Engineer: A proline on a short helix sits among several binder side chains at this site on our target, a DUF3471 domain-containing protein.

The target sequence: MTIGRIFASMLLASVPMTGIAQTAEVTVPPAVLVGYAGTYQTEGPAVTVKLGLDGSFTIAPGMQEPRALRAKSDTEFTVEGTPMRVVFHPKDGKTDSLTIYRGERELHGTRVSK

The starting nanobody, numbered sequentially rather than by an antibody scheme: QVQLVESGGGLVQAGGSLRLSCAASGFTSSILTMGWYRQAPGKEREFVAAIFWRGGTTYYADSVKGRFTISRDNAKNTVYLQMNSLKPEDTAVYYCAVILYDDDDGGDQYEYWGQGTQVTVSS

In silico complex, binder last:
Amino acid sequence: MTIGRIFASMLLASVPMTGIAQTAEVTVPPAVLVGYAGTYQTEGPAVTVKLGLDGSFTIAPGMQEPRALRAKSDTEFTVEGTPMRVVFHPKDGKTDSLTIYRGERELHGTRVSK
Amino acid sequence: QVQLVESGGGLVQAGGSLRLSCAASGFTSSILTMGWYRQAPGKEREFVAAIFWRGGTTYYADSVKGRFTISRDNAKNTVYLQMNSLKPEDTAVYYCAVILYDDDDGGDQYEYWGQGTQVTVSS
């Protein structure tokens, strides 16, 4: 589930989910995405965040298949095909942690490598 | 040492066009992205457009979509910004930026900036 503040800018009433292309997407500069890339150890699996050479931006828990991250802001992303959200916590140009939200639960990840 | 040389700035009337160029040199690393940022007086620097060197995927700030086009010439390590339908709000110093990488997974990445070129759009 995304933070309601980010989705509230759309006219969300009655818009069907099928074929929805009218949701405003936030464009995050590549330099910011580069700073998020790396591996983070959570209370569960380590997660790997990658910015591909083609511009794809993905997260993969453990050895699982990577899933696309879609930006809702410079720091908050939804995980494609799931109800999860990922929030990065940049400080002073560096990002050493993230939080993964799944409903009411949170996983906290701390960077272990880039 | 890495150098970014911007050109093509100047004074233009609203509704006009300009084309910016930026040539990157002085490195052996590979280019991940090149792009443009701008800074108006009294404002924070903002993203304008970027292009990924492999595949040519482009990204644009909402404020310039449909008016600006980013492109590249891989052989010359040069990025271009075609700016059409210019508005007084586009007045800023435009900075070229490059992100370089040294390995296949893009893990070691370095960002470099040009000195900027002034674009002034008169009403």
């Amino acid at each position: 589930m995304t933070i309601g503040r980010i989705f509230a800018s759309m006219l969300l009433a009655s818009v069907p989910m099928t074929g929805i292309a009218q949701t405003a997407e936030v464009t995050v500069p590549p330099a910011v995405l580069v700073g998020y890339a790396g591996t983070y150890q959570t209370e569960g699996p380590a997660v790997t965040v990658k910015l591909g050479l083609d511009g794809s931006f993905t997260i993969a828990p453990g050895m699982q298949e990577p899933r696309a991250l879609r930006a809702k802001s410079d720091t908050e992303f939804t995980v494609e095909g799931t109800p999860m959200r990922v929030v990065f916590h940049p400080k002073d140009g560096k990002t050493d942690s993230l939080t993964i939200y799944r409903g009411e639960r949170e996983l906290h990840g701390t960077r272990v490598s880039k | 040492q890495v150098q970014l040389v911007e050109s093509g700035g100047g004074l233009v009337q609203a509704g006009g066009s300009l084309r910016l160029s930026c040539a990157a040199s002085g490195f052996t690393s590979s280019i991940l992205t090149m792009g443009w940022y701008r800074q108006a007086p009294g404002k924070e620097r903002e993203f304008v457009a970027a292009i990924f060197w492999r595949g040519g995927t482009t990204y644009y700030a909402d404020s310039v979509k449909g008016r600006f086009t980013i492109s590249r010439d891989n052989a010359k390590n040069t990025v271009y910004l075609q700016m059409n339908s210019l508005k007084p709000e586009d007045t800023a110093v435009y900075y070229c930026a490059v992100i370089l990488y040294d390995d296949d997974d893009g893990g070691d990445q370095y960002e470099y900036w040009g000195q900027g070129t002034q674009v002034t759009v008169s009403s």

Analyst: That is target Pro30, which meets binder Thr33, Phe47, Ala50, Phe52 and Ile99. All structures and outcomes here are predictions, so experiments might disagree.

Engineer: Binder Thr57 hydrogen-bonds to target Asp54's backbone, and binder Tyr101 rests against target Leu53. With threonine 57 to phenylalanine and tyrosine 101 to phenylalanine, would binding suffer?

Analyst: Yes, predicted binding suffers, and no reliable pose emerges. Both edits remove a hydroxyl, and either could be responsible.

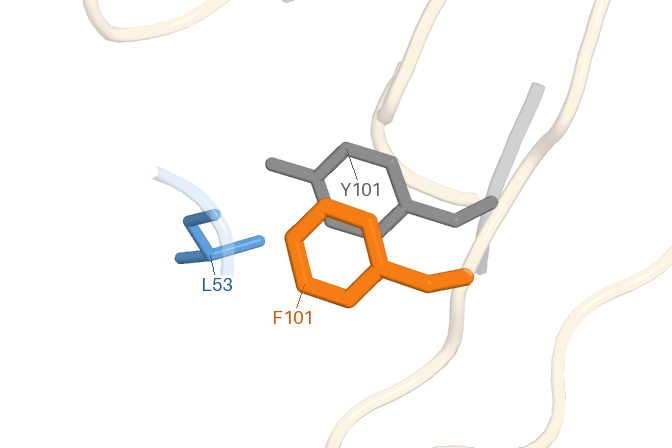
Tyrosine 101 to phenylalanine beside target Leu53, with the old side chain gray, the new orange and target residues blue. Each close-up shows one of several predicted models, with close polar atoms joined by dashes; some don't hold up in repeat predictions, and the text doesn't count them.

Engineer: Binder Asp105, in CDR3, has no steady contact. Does aspartate 105 to arginine undermine the running best?

Analyst: No, predicted binding keeps pace. The pose shifts, but arginine finds no partner either, perhaps explaining the tolerance. The starting design stays.

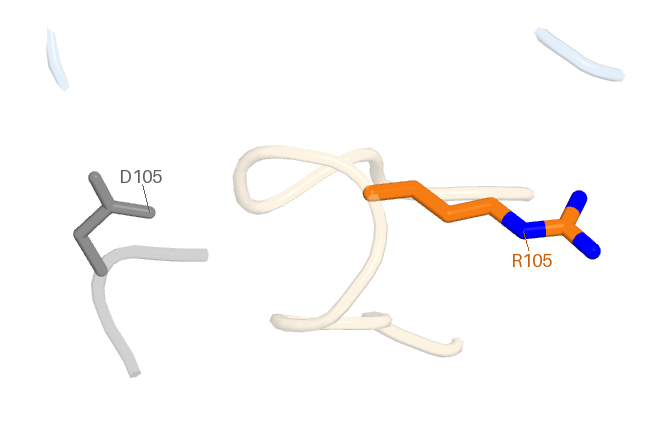
Aspartate 105 to arginine, with the old binder overlaid on the new pose.

Engineer: Binder Tyr59, in CDR2, touches target Thr27 and hydrogen-bonds to target Gly55's backbone. What's your estimate for tyrosine 59 to aspartate?

Analyst: Binding weakens, by this estimate, and placement is uncertain. A short, charged side chain probably replaces the ring's packing poorly.

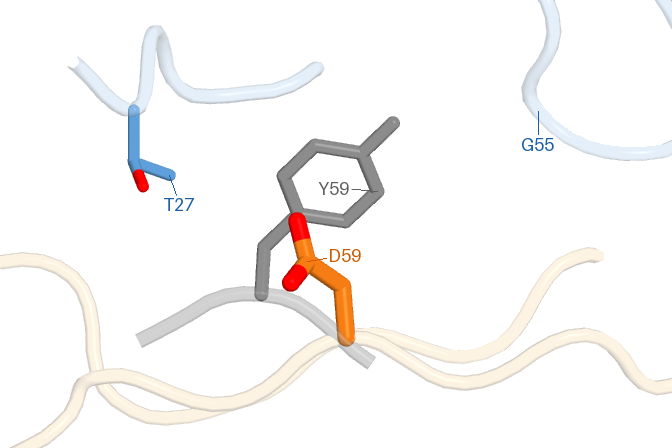
Tyrosine 59 to aspartate near target Thr27 and Gly55.

Engineer: Binder Phe52 contacts target Pro30, Leu51, Asp54 and Gly55, while binder Tyr110 holds nothing steadily. Would binding suffer with phenylalanine 52 to tryptophan, tyrosine 59 to leucine and tyrosine 110 to glutamine?

Analyst: No, predicted binding improves, making this mutant the running best. In a shifted pose, Trp52 covers target Pro30, Leu51 and Gly55, and Leu59 keeps target Thr27. Binder Tyr37 gains a hydrogen bond to target Ala31's backbone. The fit may be closer, but no single edit can be credited.

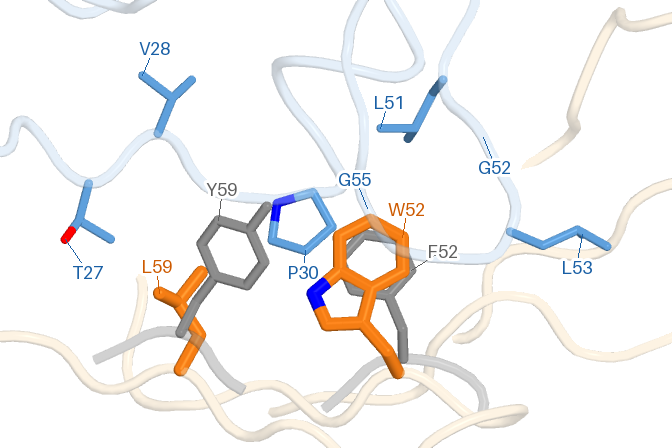
Phenylalanine 52 to tryptophan and tyrosine 59 to leucine around target Thr27, Pro30 and Leu51.

Engineer: Binder Gln109 touches target Val34 and Leu51, hydrogen-bonding to the latter's backbone. Does glutamine 109 to isoleucine, with tryptophan 52 to serine, undermine the running best?

Analyst: Yes, severely in the prediction, leaving no dependable pose. Likely reasons are serine's lack of bulk and isoleucine's inability to form that bond.

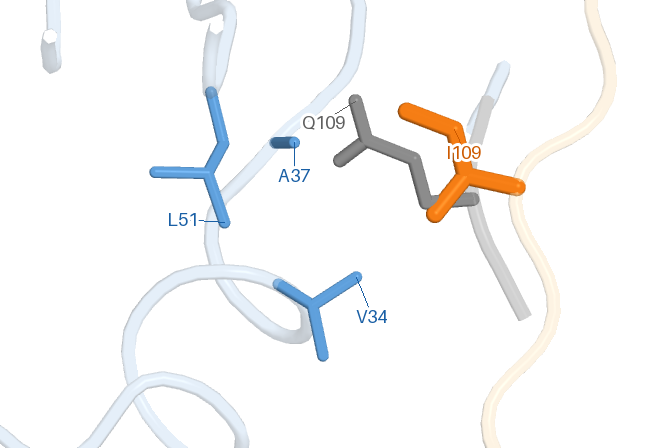
Glutamine 109 to isoleucine, overlaid on the earlier pose near target Val34, Ala37 and Leu51.

Engineer: Binder Leu32, in CDR1, meets target Leu51 and Leu53, and binder Leu59 meets target Thr27. Your estimate for leucine 32 to threonine with leucine 59 to tryptophan?

Analyst: Much weaker binding, by this estimate, with placement unresolved. Threonine may cover the target leucines poorly, or tryptophan may crowd its neighbours.

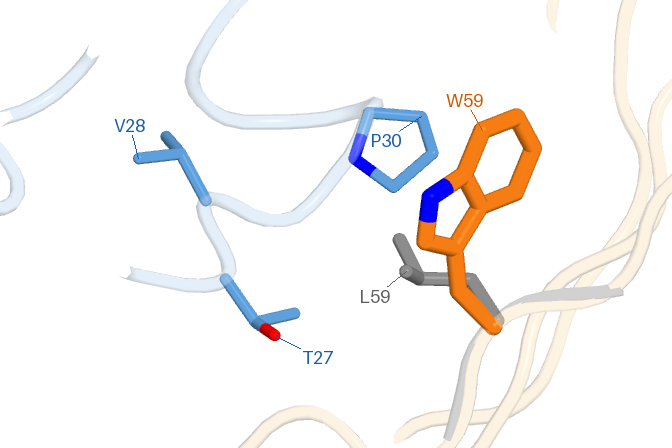
Leucine 59 to tryptophan, overlaid on the earlier pose near target Thr27, Val28 and Pro30.

Engineer: Binder Gly107 has no lasting contact. With glycine 107 to serine, would binding suffer?

Analyst: No, it is expected to hold steady. Serine only grazes target Lys50, apparently adding little, and is not kept.

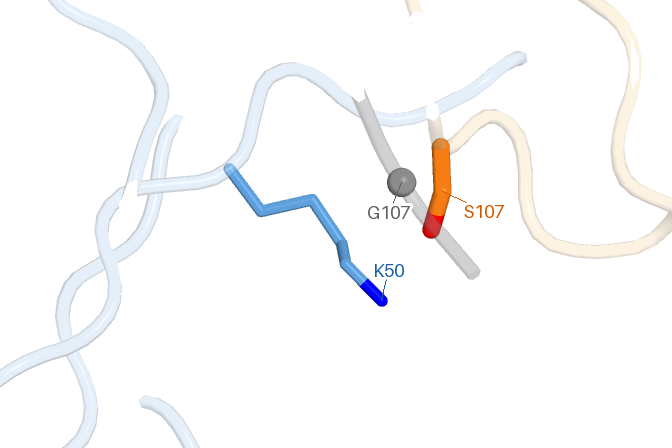
Glycine 107 to serine near target Lys50.

Engineer: Binder Thr33 and Trp52 both lean on target Pro30. Do threonine 33 to tryptophan and tryptophan 52 to methionine undermine that?

Analyst: Yes, predicted binding falls sharply, with no trustworthy pose. Crowding at 33 or losing the ring at 52 could explain it.

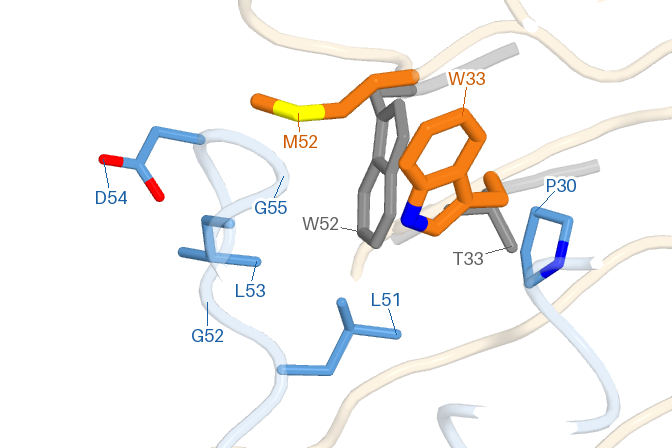
Threonine 33 to tryptophan and tryptophan 52 to methionine around target Pro30, Leu51 and Gly55.

Engineer: Binder Glu111, in CDR3, touches target Val34. Does glutamate 111 to isoleucine strengthen, weaken or preserve binding?

Analyst: Strengthens it greatly, by this estimate, and this mutant becomes the running best. Ile111 contacts target Ala31 and Val34, a nonpolar helix face that probably suits hydrocarbon better than charge. Binder Trp52 gains a hydrogen bond to target Gly52's backbone, though some packing elsewhere is lost.

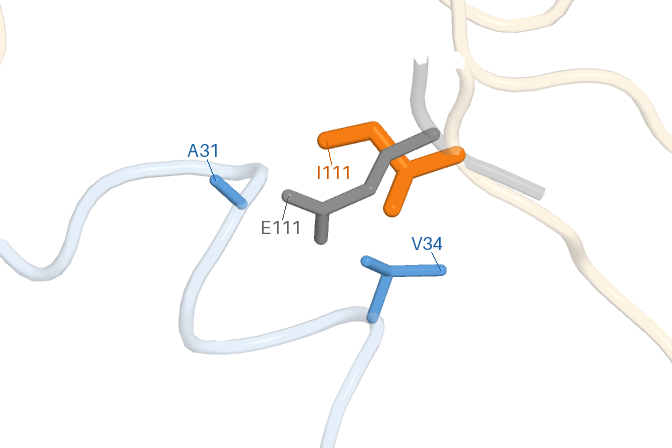
Glutamate 111 to isoleucine beside target Ala31 and Val34.

Engineer: Binder Gly107 still lacks a steady partner. Would binding suffer with glycine 107 to arginine?

Analyst: Yes, modelled binding suffers badly. Arginine merely brushes target Gly38 and Val112, the pose shifts, and binder Trp52 loses its hydrogen bond. Its bulk or charge may displace the loop.

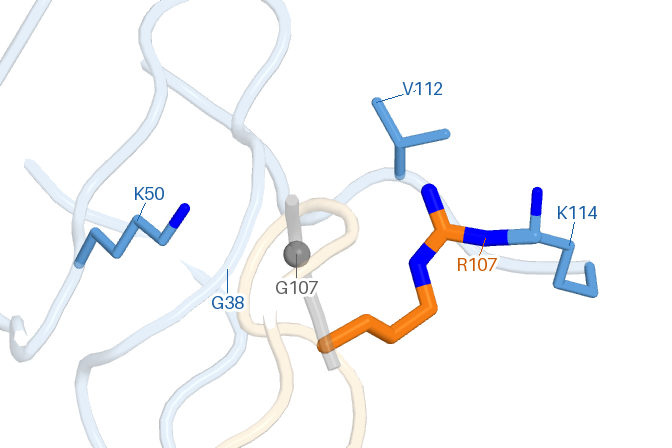
Glycine 107 to arginine near target Gly38, Lys50, Val112 and Lys114.

Engineer: Binder Leu32 meets target Leu51 and Leu53, and binder Ile111 meets the helix. Do leucine 32 to phenylalanine and isoleucine 111 to tyrosine undermine the running best?

Analyst: Yes, predicted binding is far weaker, with no settled pose. Either ring may be too large for its space.

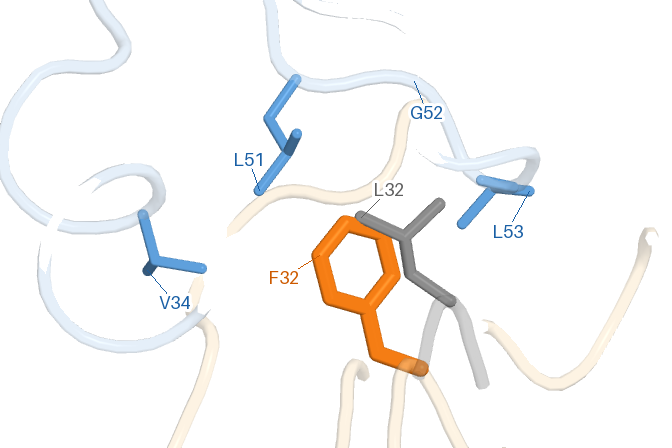
Leucine 32 to phenylalanine near target Val34, Leu51 and Leu53.

Engineer: In CDR2, Trp52 covers target Pro30, Arg54 touches target Leu53, and Leu59 touches target Thr27. Your estimate for tryptophan 52 to phenylalanine, arginine 54 to tyrosine and leucine 59 to glutamate?

Analyst: Binding weakens, by this estimate. Phe52 still packs but lacks the hydrogen bond, Tyr54 keeps target Leu53, and Glu59 only skims target Thr27, Val28 and Pro30. The lost bond or looser packing at 59 may matter.

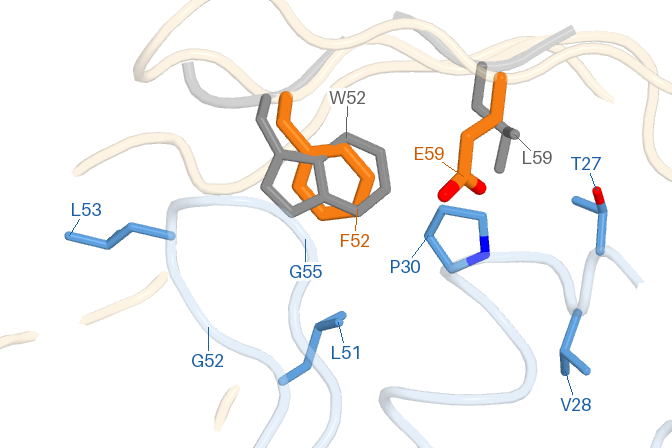
Tryptophan 52 to phenylalanine and leucine 59 to glutamate around target Thr27, Pro30 and Gly52.

Engineer: Binder Tyr101 lies against target Leu53, and binder Ile111 against target Ala31 and Val34. With tyrosine 101 to lysine and isoleucine 111 to aspartate, would binding suffer?

Analyst: Yes, predicted binding drops steeply, and the mutant cannot be placed reliably. Both edits put charge against nonpolar surface, which is probably costly.

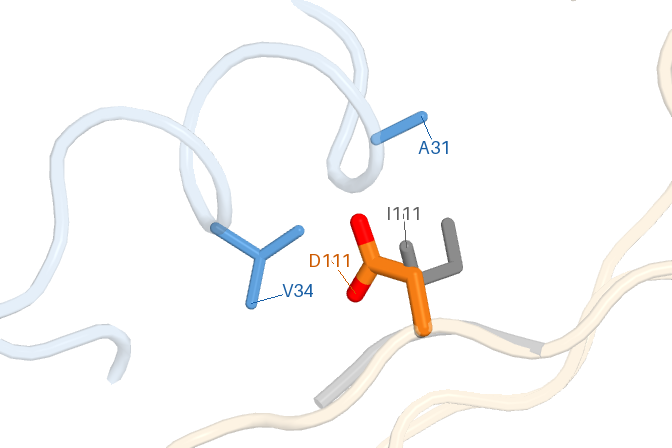
Isoleucine 111 to aspartate, overlaid on the earlier pose near target Ala31 and Val34.

Engineer: Binder Gly106 grazes target Lys50, while binder Gly107 remains unengaged. Do glycine 106 to glutamine and glycine 107 to serine undermine the running best?

Analyst: No, they improve predicted binding, and both are kept. Gln106 brushes target Lys50 and Leu53, Ser107 skims the target strands around Gly38 and Val49, and binder Gln109 gains packing against target Ala37 and Lys50. Replacing glycines may steady the loop. Serine alone is neutral in the earlier background, but that doesn't isolate glutamine's effect here.

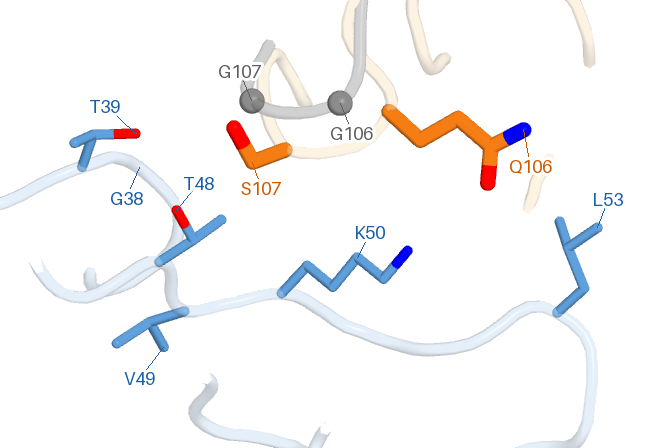
Glycine 106 to glutamine and glycine 107 to serine near target Gly38, Lys50 and Leu53.

Engineer: With binder Tyr101 on target Leu53 and binder Ser107 skimming those strands, what's your estimate for tyrosine 101 to arginine plus serine 107 to threonine?

Analyst: Far weaker binding, by this estimate. Arg101 keeps target Leu53 and Thr107 still grazes the strands, but binder Gln109 loses its added packing and binder Trp52 its hydrogen bond. Charge or branching may disturb CDR3.

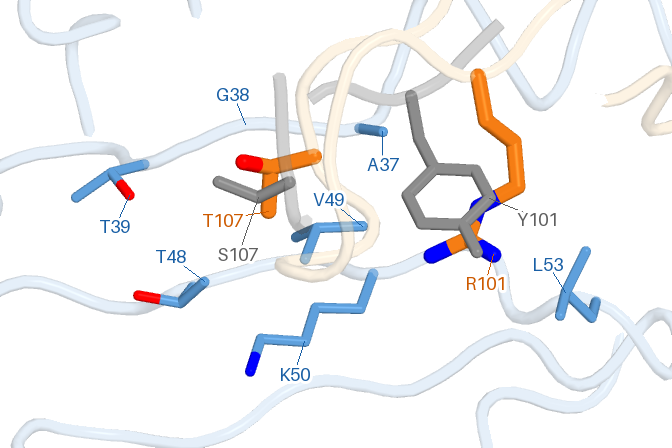
Tyrosine 101 to arginine and serine 107 to threonine near target Gly38, Lys50 and Leu53.

Engineer: Binder Gln109 contacts target Ala37, Lys50 and Leu51, and binder Ile111 covers the helix. Do glutamine 109 to tyrosine and isoleucine 111 to phenylalanine undermine that?

Analyst: Yes, computed binding is much weaker. Tyr109 retains the bond to target Leu51's backbone but packs against target Val34, while Phe111 keeps only target Ala31. The pose shifts and binder Trp52 loses its hydrogen bond, suggesting the rings fit poorly.

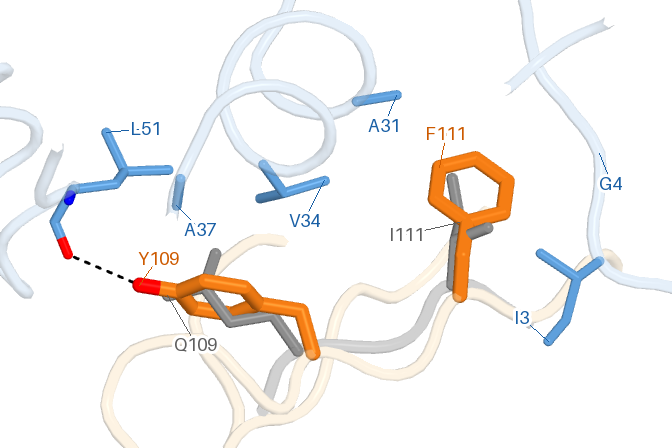
Glutamine 109 to tyrosine and isoleucine 111 to phenylalanine near target Ala31, Val34 and Leu51, with the old binder overlaid on the new pose.

Engineer: Which design comes out best overall?

Analyst: The one carrying Trp52, Leu59, Gln106, Ser107, Gln110 and Ile111. Its predicted binding is far better than the starting design's, with a confidently modelled interface.

Its sequence: QVQLVESGGGLVQAGGSLRLSCAASGFTSSILTMGWYRQAPGKEREFVAAIWWRGGTTLYADSVKGRFTISRDNAKNTVYLQMNSLKPEDTAVYYCAVILYDDDDQSDQQIYWGQGTQVTVSS

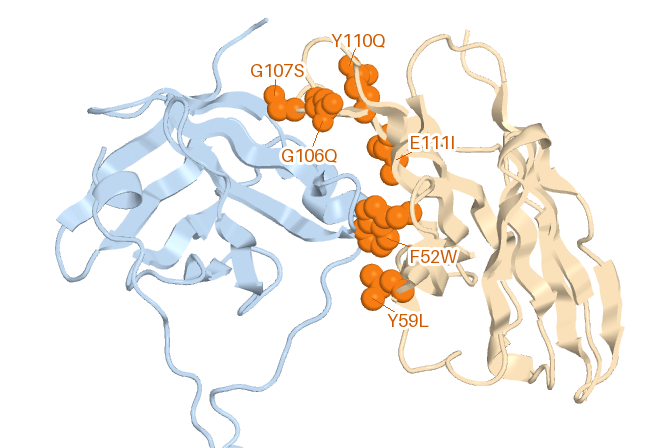
The final complex, with the target pale blue, the binder pale orange and changed side chains as orange spheres.

Engineer: So what does this target want from a binder?

Analyst: The predictions most clearly favor a branched hydrocarbon at binder 111, against target Ala31 and Val34. On evidence from combined edits, they also favor tryptophan at 52 over target Pro30, leucine at 32 and tyrosine at 101 against the target leucines, leucine at 59 beside target Thr27, and glutamine at 109 bonding to target Leu51's backbone. Binder Tyr37, Phe47, Ala50, Ile99 and Trp113 line the helix too, though they are untested. The predictions disfavor aspartate at 59 and arginine at 107 and, less certainly, charge at 101 or 111, rings at 111, and losing the ring at 52.